Scientist: The surface this nanobody covers is one side of a helix, an adjoining strand and the nearby loops of a DUF4783 domain-containing protein from an Acidobacteriota bacterium.

The target sequence is: MKLWTRVAFVMMLSVPLVASAQFRDLDAAMSNLERGFGSGDVDAIVAGISADDQVQLQFPSLTDKSGFFGRDQAAYFFDGLFNKVKPAGFERVKVQKVSSEGQYHITAKWTISTGDVTLHIVLRQKDGKWSVASVRSAD

The starting nanobody is: QVQLQESGGGLVQAGGSLRLSCAASGSIFSTYLMGWYRQAPGKQRELVAVILDDETRYADSVKGRFTISRDNAKNTVYLQMDSLRPEDTAVYYCNANDIRRKGLDYWGQGTQVTVSS

The two are predicted to dock like this:
């Protein structure tokens, strides 16, 4: 007598979650920023960028290619930047909630090959998801 | 305002080469991030190569096989595609992003590349 075991496979939708550029949990968004800037993990940063919007990237002392980038173009930007400056650490200095605008404004110390750089990062919430709206260096 | 028209697509055997051109009807400046994207049937559009000024970046799947270049005097961007594989089969799109302005992207209509085994 043969025993038949049926395993019901629930096939997850094959659409990659990479098309979702936002996090529902602020702690996940912060963890991805820390990994991305702290160790040069471009994929971690890009995961927080909306596929349907541009991010403003301004690093005036580190590159002359500041501007507005789509999600895939931001991967190009950070790949080039991180190869140049060699990220080595990220430490939150200040996290400020701007409740009237659905934003968090983050000040961080970013350690790179030439020393410490202050970053200003804006996270914006839309439809319950957090995304990176801008990153600016301050020297 | 910029309008983009791709050309140079077609049918090629695996291991072969094609050169795509993207002609712009307006000026493309050094502040334009020019790029090639591709979309295969049933897949999401993906970045293939970008050029800003004279700095380039490639998708890992095409590194060493594809070369992006621009000729500002001809207002044209090229994609040289060598050692073509069947998985390179897609519609290829040119994109121009004036990074100084939010939301100022221009897209071409696309050119089909088909790589037969």
């Amino acid at each position: 007598m043969k025993l038949w075991t049926r395993v019901a496979f629930v096939m997850m939708l094959s659409v990659p979650l990479v098309a979702s550029a936002q996090f529902r949990d602020l702690d996940a968004a912060m963890s991805n920023l820390e990994r991305g800037f702290g160790s040069g993990d471009v994929d971690a940063i890009v995961a927080g960028i909306s596929a349907d919007d541009q991010v403003q990237l301004q690093f005036p002392s580190l590159t002359d290619k500041s501007g507005f980038f789509g999600r895939d173009q931001a991967a190009y930007f950070f790949d080039g930047l991180f190869n140049k400056v060699k990220p080595a650490g990220f430490e939150r200095v200040k996290v400020q909630k701007v409740s009237s605008e659905g934003q968090y404004h983050i000040t961080a110390k970013w350690t790179i090959s030439t020393g410490d750089v202050t970053l200003h990062i804006v996270l914006r919430q839309k439809d319950g998801k957090w995304s990176v709206a801008s990153v600016r260096s301050a020297d | 305002q910029v309008q983009l028209q791709e050309s140079g697509g077609g049918l090629v055997q695996a291991g072969g080469s094609l050169r795509l051109s993207c002609a712009a009807s307006g000026s493309i400046f050094s502040t334009y991030l020019m790029g090639w994207y591709r979309q295969a049937p049933g897949k999401q559009r993906e970045l293939v190569a970008v050029i800003l000024d004279d700095e380039t970046r490639y998708a890992d799947s095409v590194k060493g096989r594809f070369t992006i270049s621009r000729d500002n005097a001809k207002n044209t961007v090229y994609l040289q595609m060598d050692s073509l594989r069947p998985e390179d089969t897609a519609v290829y799109y040119c994109n121009a992003n004036d990074i100084r302005r939010k939301g100022l992207d221009y897209w071409g209509q696309g050119t089909q590349v088909t790589v037969s085994s």

Colleague: The structures and the effects on binding are all computed, with no experimental test. Numbering runs sequentially along each chain, without an antibody scheme. The target's helix presents Asp72, Gln73, Ala75, Tyr76 and Asp79, its strand carries Gly67, Phe68 and Phe69, and its loops supply Gln54 and Lys65.

Scientist: Each design puts substitutions into the incumbent, the best nanobody so far, and is compared with it. What does L33S do in CDR1?

Colleague: It is predicted to impair binding severely. The binder's Leu33 rests against the target's Phe69, Gln73 and Tyr76, spanning strand and helix. With serine, no reliable complex emerges, probably because a small polar side chain cannot cover those aromatic rings.

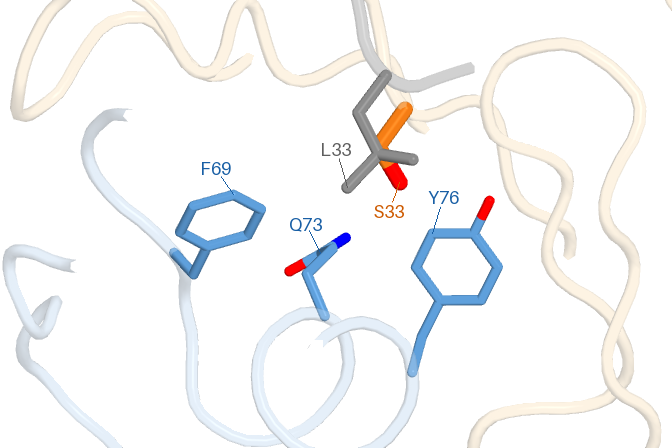
L33S beside the target's Phe69, Gln73 and Tyr76, with the old side chain gray, the new one orange and target residues blue. These views use one predicted model apiece and draw its polar contacts as dashes; the discussion ignores those that don't recur across predictions.

Scientist: What about L52F/I99M, in CDR2 and CDR3?

Colleague: That pair is expected to reduce affinity. The binder's Leu52 touches the target's Lys65 and Tyr76, whereas phenylalanine keeps only Lys65. Met99 preserves isoleucine's backbone hydrogen bond to the target's Phe68 and its contact with Phe69, adding Gly67. The target's Tyr76 also loses the binder's Leu33 while gaining Leu47 and Ala59. Packing seems rearranged, but neither substitution can be blamed alone.

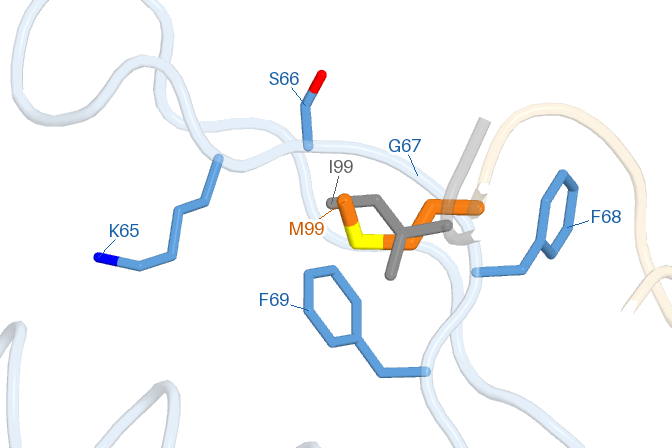
I99M with the target's Lys65 through Phe69.

Scientist: And L52A by itself?

Colleague: This design is less likely to bind, by the model. Alanine only grazes the target's Lys65 and misses Tyr76, although the binder's Ile99 picks up the target's Ser66. Position 52 apparently needs enough length to reach the tyrosine.

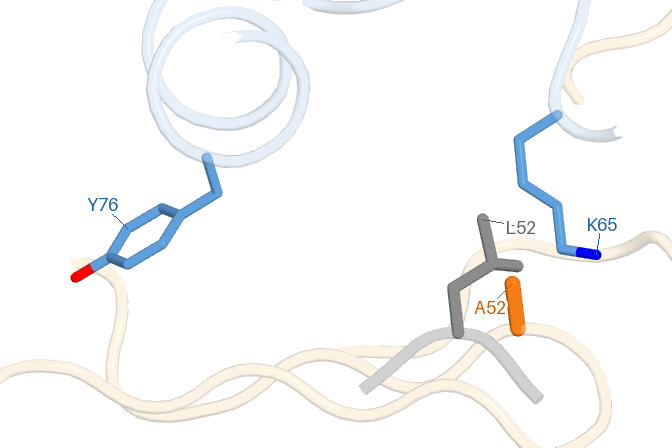
L52A near the target's Lys65 and Tyr76.

Scientist: How does N97S/I99H fare in CDR3?

Colleague: A large drop in affinity is expected. The binder's Asn97 hydrogen-bonds to both the backbone of the target's Phe68 and to Gln73, while Ile99 lies against Phe69. The variant has no dependable docked structure. Serine may be too short and histidine too polar, but their effects cannot be separated.

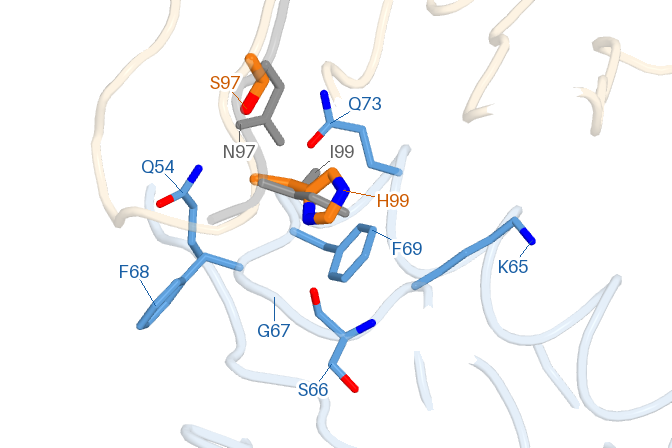
N97S/I99H with target residues including Phe68, Phe69 and Gln73.

Scientist: What happens with N97D/I99M?

Colleague: Binding is predicted to be greatly impaired, and the model cannot place the nanobody with confidence. Aspartate has asparagine's shape, but adds a charge and lacks the amide's hydrogen-bond donor, which could matter beside the target's Phe68 backbone. Met99 may contribute too.

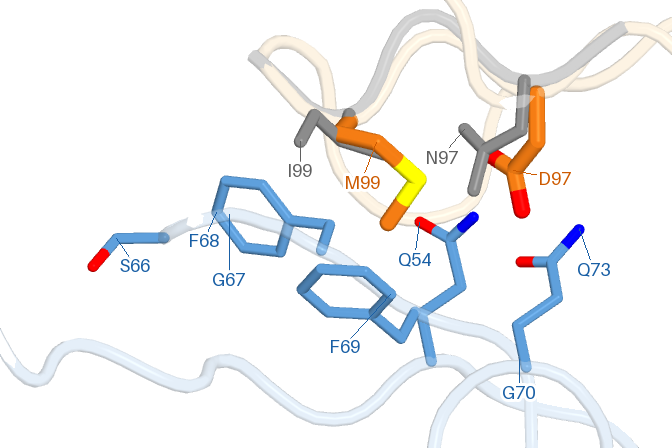
N97D/I99M, laid onto the earlier design's pose, by the target's Phe68, Phe69 and Gln73.

Scientist: And N97L alone?

Colleague: By the model, it is far less likely to bind. Leucine still touches the target's Gln73, but the hydrogen bonds to that residue and to the Phe68 backbone are gone. With this substitution isolated, the inference is that filling the space is not enough without the polar amide.

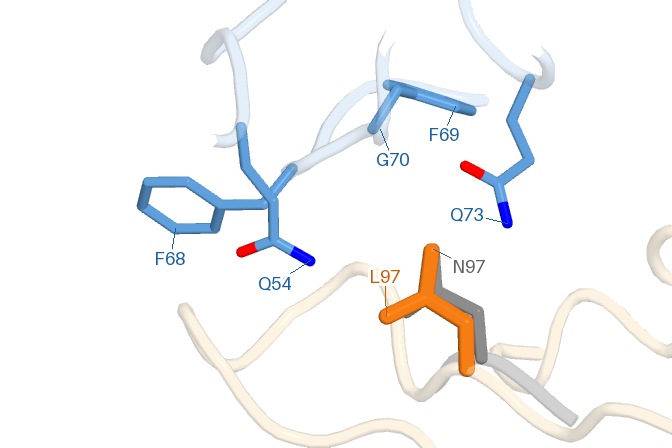
N97L among target residues including Phe68, Phe69 and Gln73.

Scientist: What does L33M/I99V/K102R do, across CDR1 and CDR3?

Colleague: Together they are expected to reduce affinity. Met33 keeps the target's Phe69 and Gln73 but loses Tyr76. Val99 retains isoleucine's contacts and adds the target's Gly67. Arg102 keeps lysine's salt bridge to the target's Asp53 and contact with Phe68, adding a hydrogen bond to the Gln54 backbone.

Elsewhere, the binder's Tyr37 loses its hydrogen bond to the target's Gln73, and the binder's Leu52 leaves the target's Tyr76 as framework Leu47 reaches it. A looser hold on the helix may outweigh the gains.

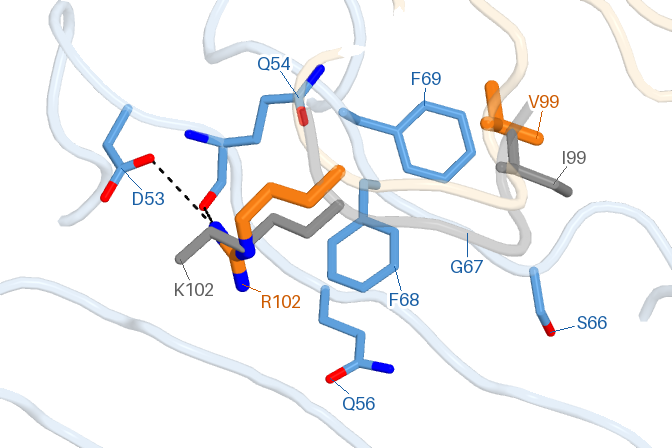
I99V and K102R with target residues including Asp53, Gln54, Phe68 and Phe69.

Scientist: What about R57Y in CDR2?

Colleague: It is predicted to improve binding, and this design becomes the incumbent. The binder's Arg57 lies against the target's Tyr76 and forms a salt bridge with Asp79. Tyrosine gives up the charge pairing, but touches both residues and adds Ala75. Broad coverage of the helix by a ring seems to be worth more than that salt bridge.

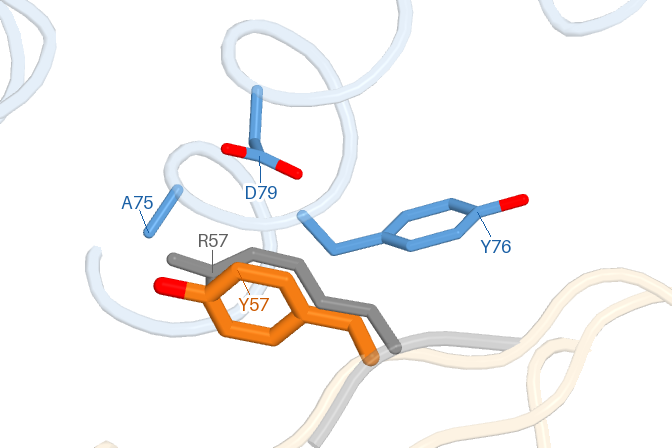
R57Y beside the target's Ala75, Tyr76 and Asp79.

Scientist: With Tyr57 carried forward, how does I99G do?

Colleague: Affinity is expected to fall sharply, and no trustworthy complex is found. Glycine could in principle keep the backbone hydrogen bond to the target's Phe68, but it has no side chain to cover Phe69. Its flexibility may also unsettle CDR3.

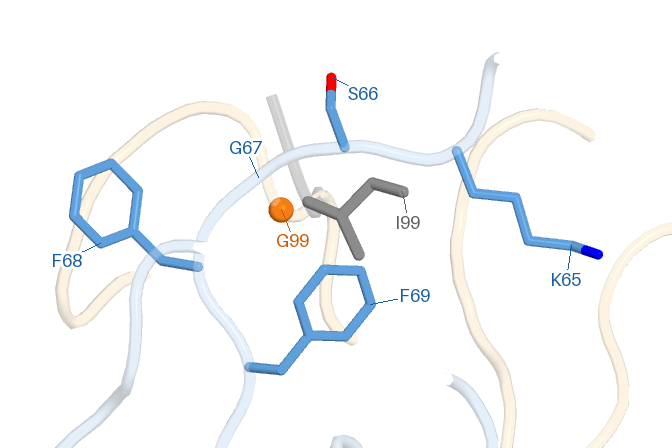
I99G alongside the target's Lys65 through Phe69.

Scientist: And L52Q/K102F?

Colleague: This design is much less likely to bind, by the model. Gln52 makes no lasting contact where leucine met the target's Lys65 and Tyr76. Phe102 touches the target's Phe68, as lysine does, but the nanobody settles into a different position. Either the polar residue at 52 or the ring at 102 could be responsible.

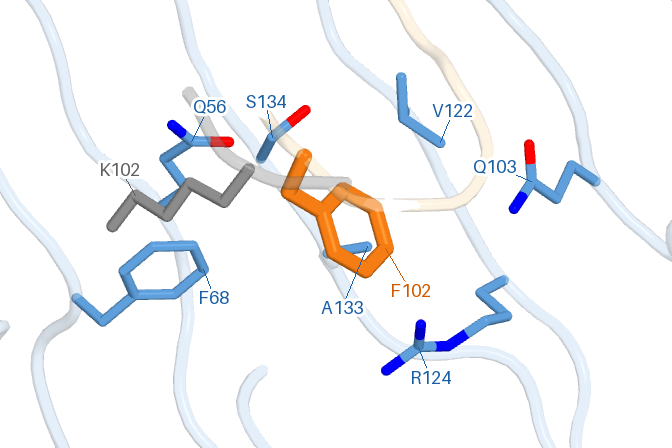
K102F, with the old binder laid onto the new pose, near target residues including Gln56, Phe68, Val122 and Arg124.

Scientist: What comes of L33V/N97Q?

Colleague: The pair is predicted to impair binding heavily, leaving no credible binding arrangement. Valine is shorter than the leucine that spans the target's Phe69 and Tyr76. Glutamine keeps the amide but carries it one carbon further out, perhaps misaligning it with the target's Phe68 backbone and Gln73. Either change might suffice.

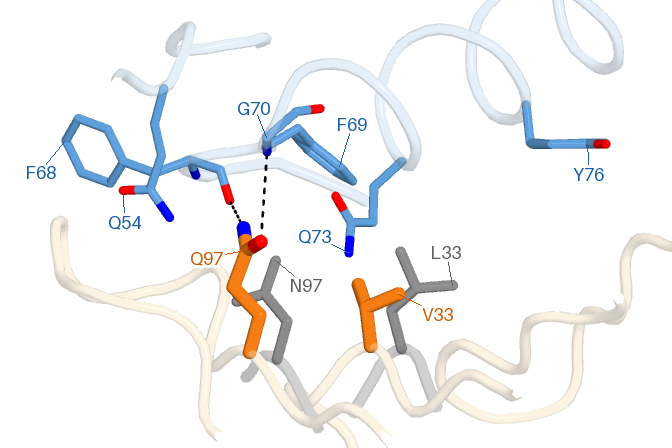
L33V/N97Q with target residues including Phe68, Phe69, Gln73 and Tyr76.

Scientist: How about E55D/K102R, in CDR2 and CDR3?

Colleague: This combination is expected to enhance affinity, so both substitutions enter the incumbent. The binder's Glu55 forms a salt bridge with the target's Lys65. The shorter aspartate still touches Lys65, but trades the bridge for a hydrogen bond to Tyr76. Arg102 stays against the target's Phe68 and adds a hydrogen bond to the Gln54 backbone. Both new bonds plausibly help, though the credit cannot be divided.

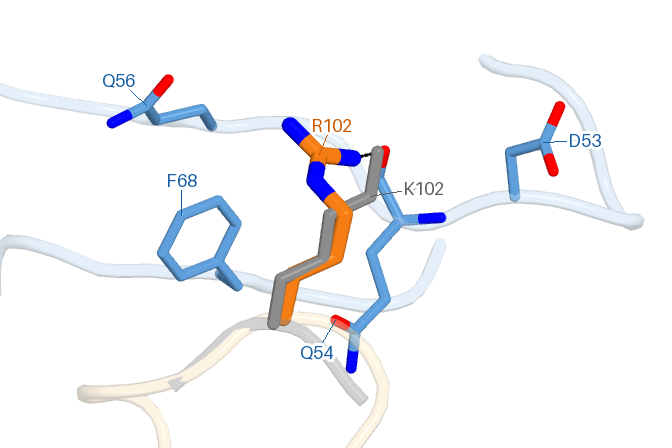
K102R with the target's Asp53, Gln54, Gln56 and Phe68.

Scientist: From there, what does D55I/Y57R/R100G do?

Colleague: The model makes it far less likely to bind and gives no reliable placement. Isoleucine cannot make Asp55's hydrogen bond to the target's Tyr76, and arginine replaces the ring that covers the helix. In CDR3, the binder's Arg100 only brushes the target's Phe68, though glycine there could loosen the loop. All three may contribute.

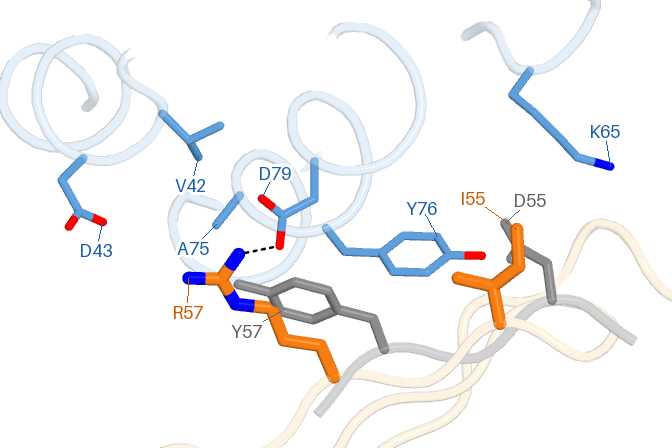
D55I and Y57R near target residues including Lys65, Ala75, Tyr76 and Asp79.

Scientist: And F29G/L104G/D105Q, in CDR1 and CDR3?

Colleague: These are predicted to improve binding, and all three join the incumbent. The binder's Phe29, Leu104 and Asp105 have no persistent target contact in the preceding incumbent. Neither glycine gains one, and Gln105 only skims the target's Gln54, Gly70 and Gln73. The contacts do not explain the gain.

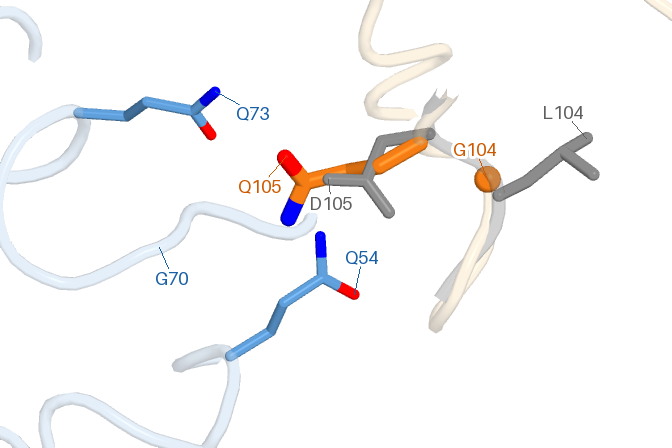
L104G and D105Q near the target's Gln54, Gly70 and Gln73.

Scientist: What about Y57R/I99M on that background?

Colleague: They are expected to reduce affinity substantially. Arg57 keeps only the target's Tyr76, losing Ala75 and Asp79, and the binder's Leu52 and Asp55 no longer rest against Tyr76. Met99 holds the target's Phe68 backbone and Phe69, but drops the Lys65 contact that isoleucine has in this incumbent. The result fits a preference for tyrosine at 57, although methionine may share the blame.

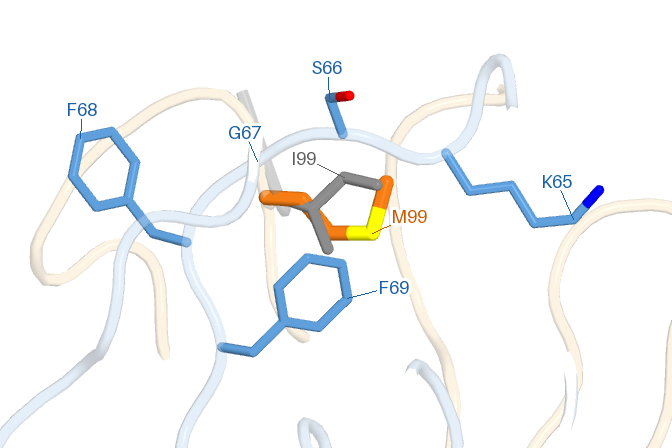
I99M next to the target's Lys65 through Phe69.

Scientist: How does L52I compare?

Colleague: Predicted binding is essentially unchanged, so the incumbent keeps leucine. Isoleucine reaches both Lys65 and Tyr76 on the target, though the binder's Asp55 loses touch with Lys65. Given the alanine, phenylalanine and glutamine designs, a medium-sized aliphatic side chain seems to suit this spot.

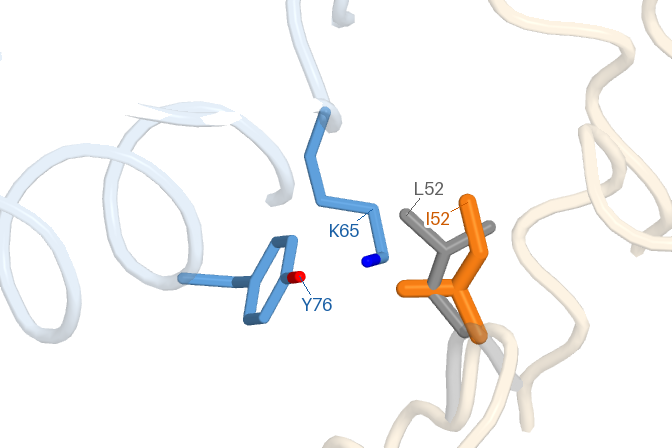
L52I with the target's Lys65 and Tyr76.

Scientist: And Y57M/N97G?

Colleague: A major loss of affinity is expected. Met57 touches the target's Ala75 and Tyr76 but misses Asp79, and the binder's Asp55 loses its hydrogen bond to Tyr76. Gly97 gives up asparagine's bonds to the target's Phe68 backbone and Gln73. That loss echoes N97L, but the two substitutions are not separated here.

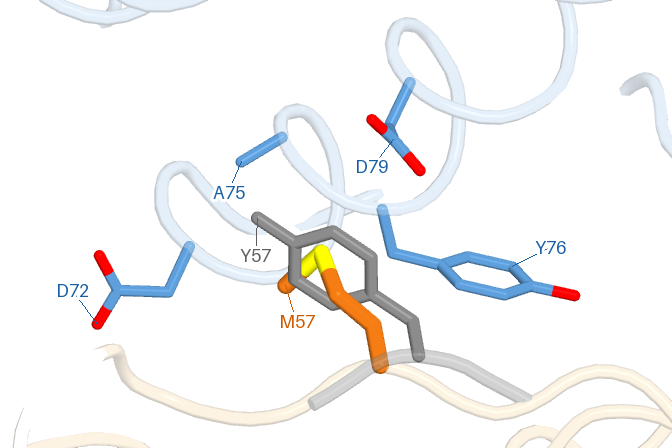
Y57M beside the target's Asp72, Ala75, Tyr76 and Asp79.

Scientist: Which design is best overall?

Colleague: The one carrying F29G/E55D/R57Y/K102R/L104G/D105Q. It is far more likely to bind than the starting nanobody, by the model, and its interface is predicted with confidence.

Its sequence is: QVQLQESGGGLVQAGGSLRLSCAASGSIGSTYLMGWYRQAPGKQRELVAVILDDDTYYADSVKGRFTISRDNAKNTVYLQMDSLRPEDTAVYYCNANDIRRRGGQYWGQGTQVTVSS

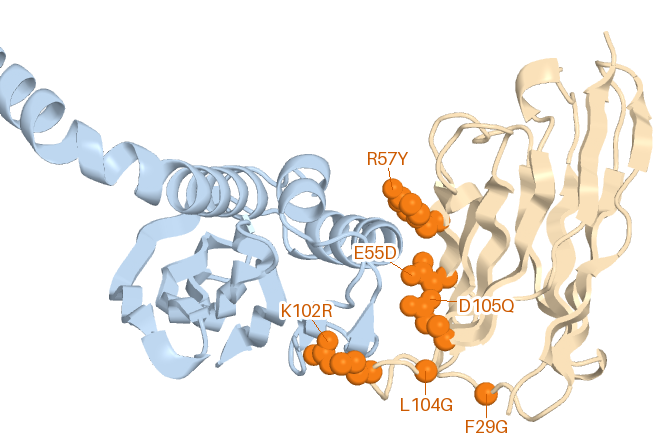
The whole final complex, with the target pale blue, the binder pale orange and side chains that differ from the start as orange spheres.

Scientist: So what does this target want from a binder?

Colleague: The predictions favor nonpolar cover for its aromatic residues, with well-placed hydrogen bonds alongside. On the binder, that means leucine at 33 spanning the target's Phe69 and Tyr76, leucine or isoleucine at 52, and tyrosine at 57 along the helix. In CDR3 they favor asparagine at 97, linking the target's Phe68 backbone to Gln73, and isoleucine at 99 against Phe69.

The binder's Asp55 and Arg102 are favored as a pair, bonding to the target's Tyr76 and Gln54 backbone respectively. The binder's Tyr37, Leu47, Val50, Asn95 and Gly103 also support the modelled interface, but are never varied.

The predictions argue against cutting back the side chains at 33, 52 or 99, and against replacing Asn97, since every design that does so is expected to bind more weakly. They also caution against keeping a salt bridge for its own sake, because the ring at 57 is predicted to serve this helix better than the charge.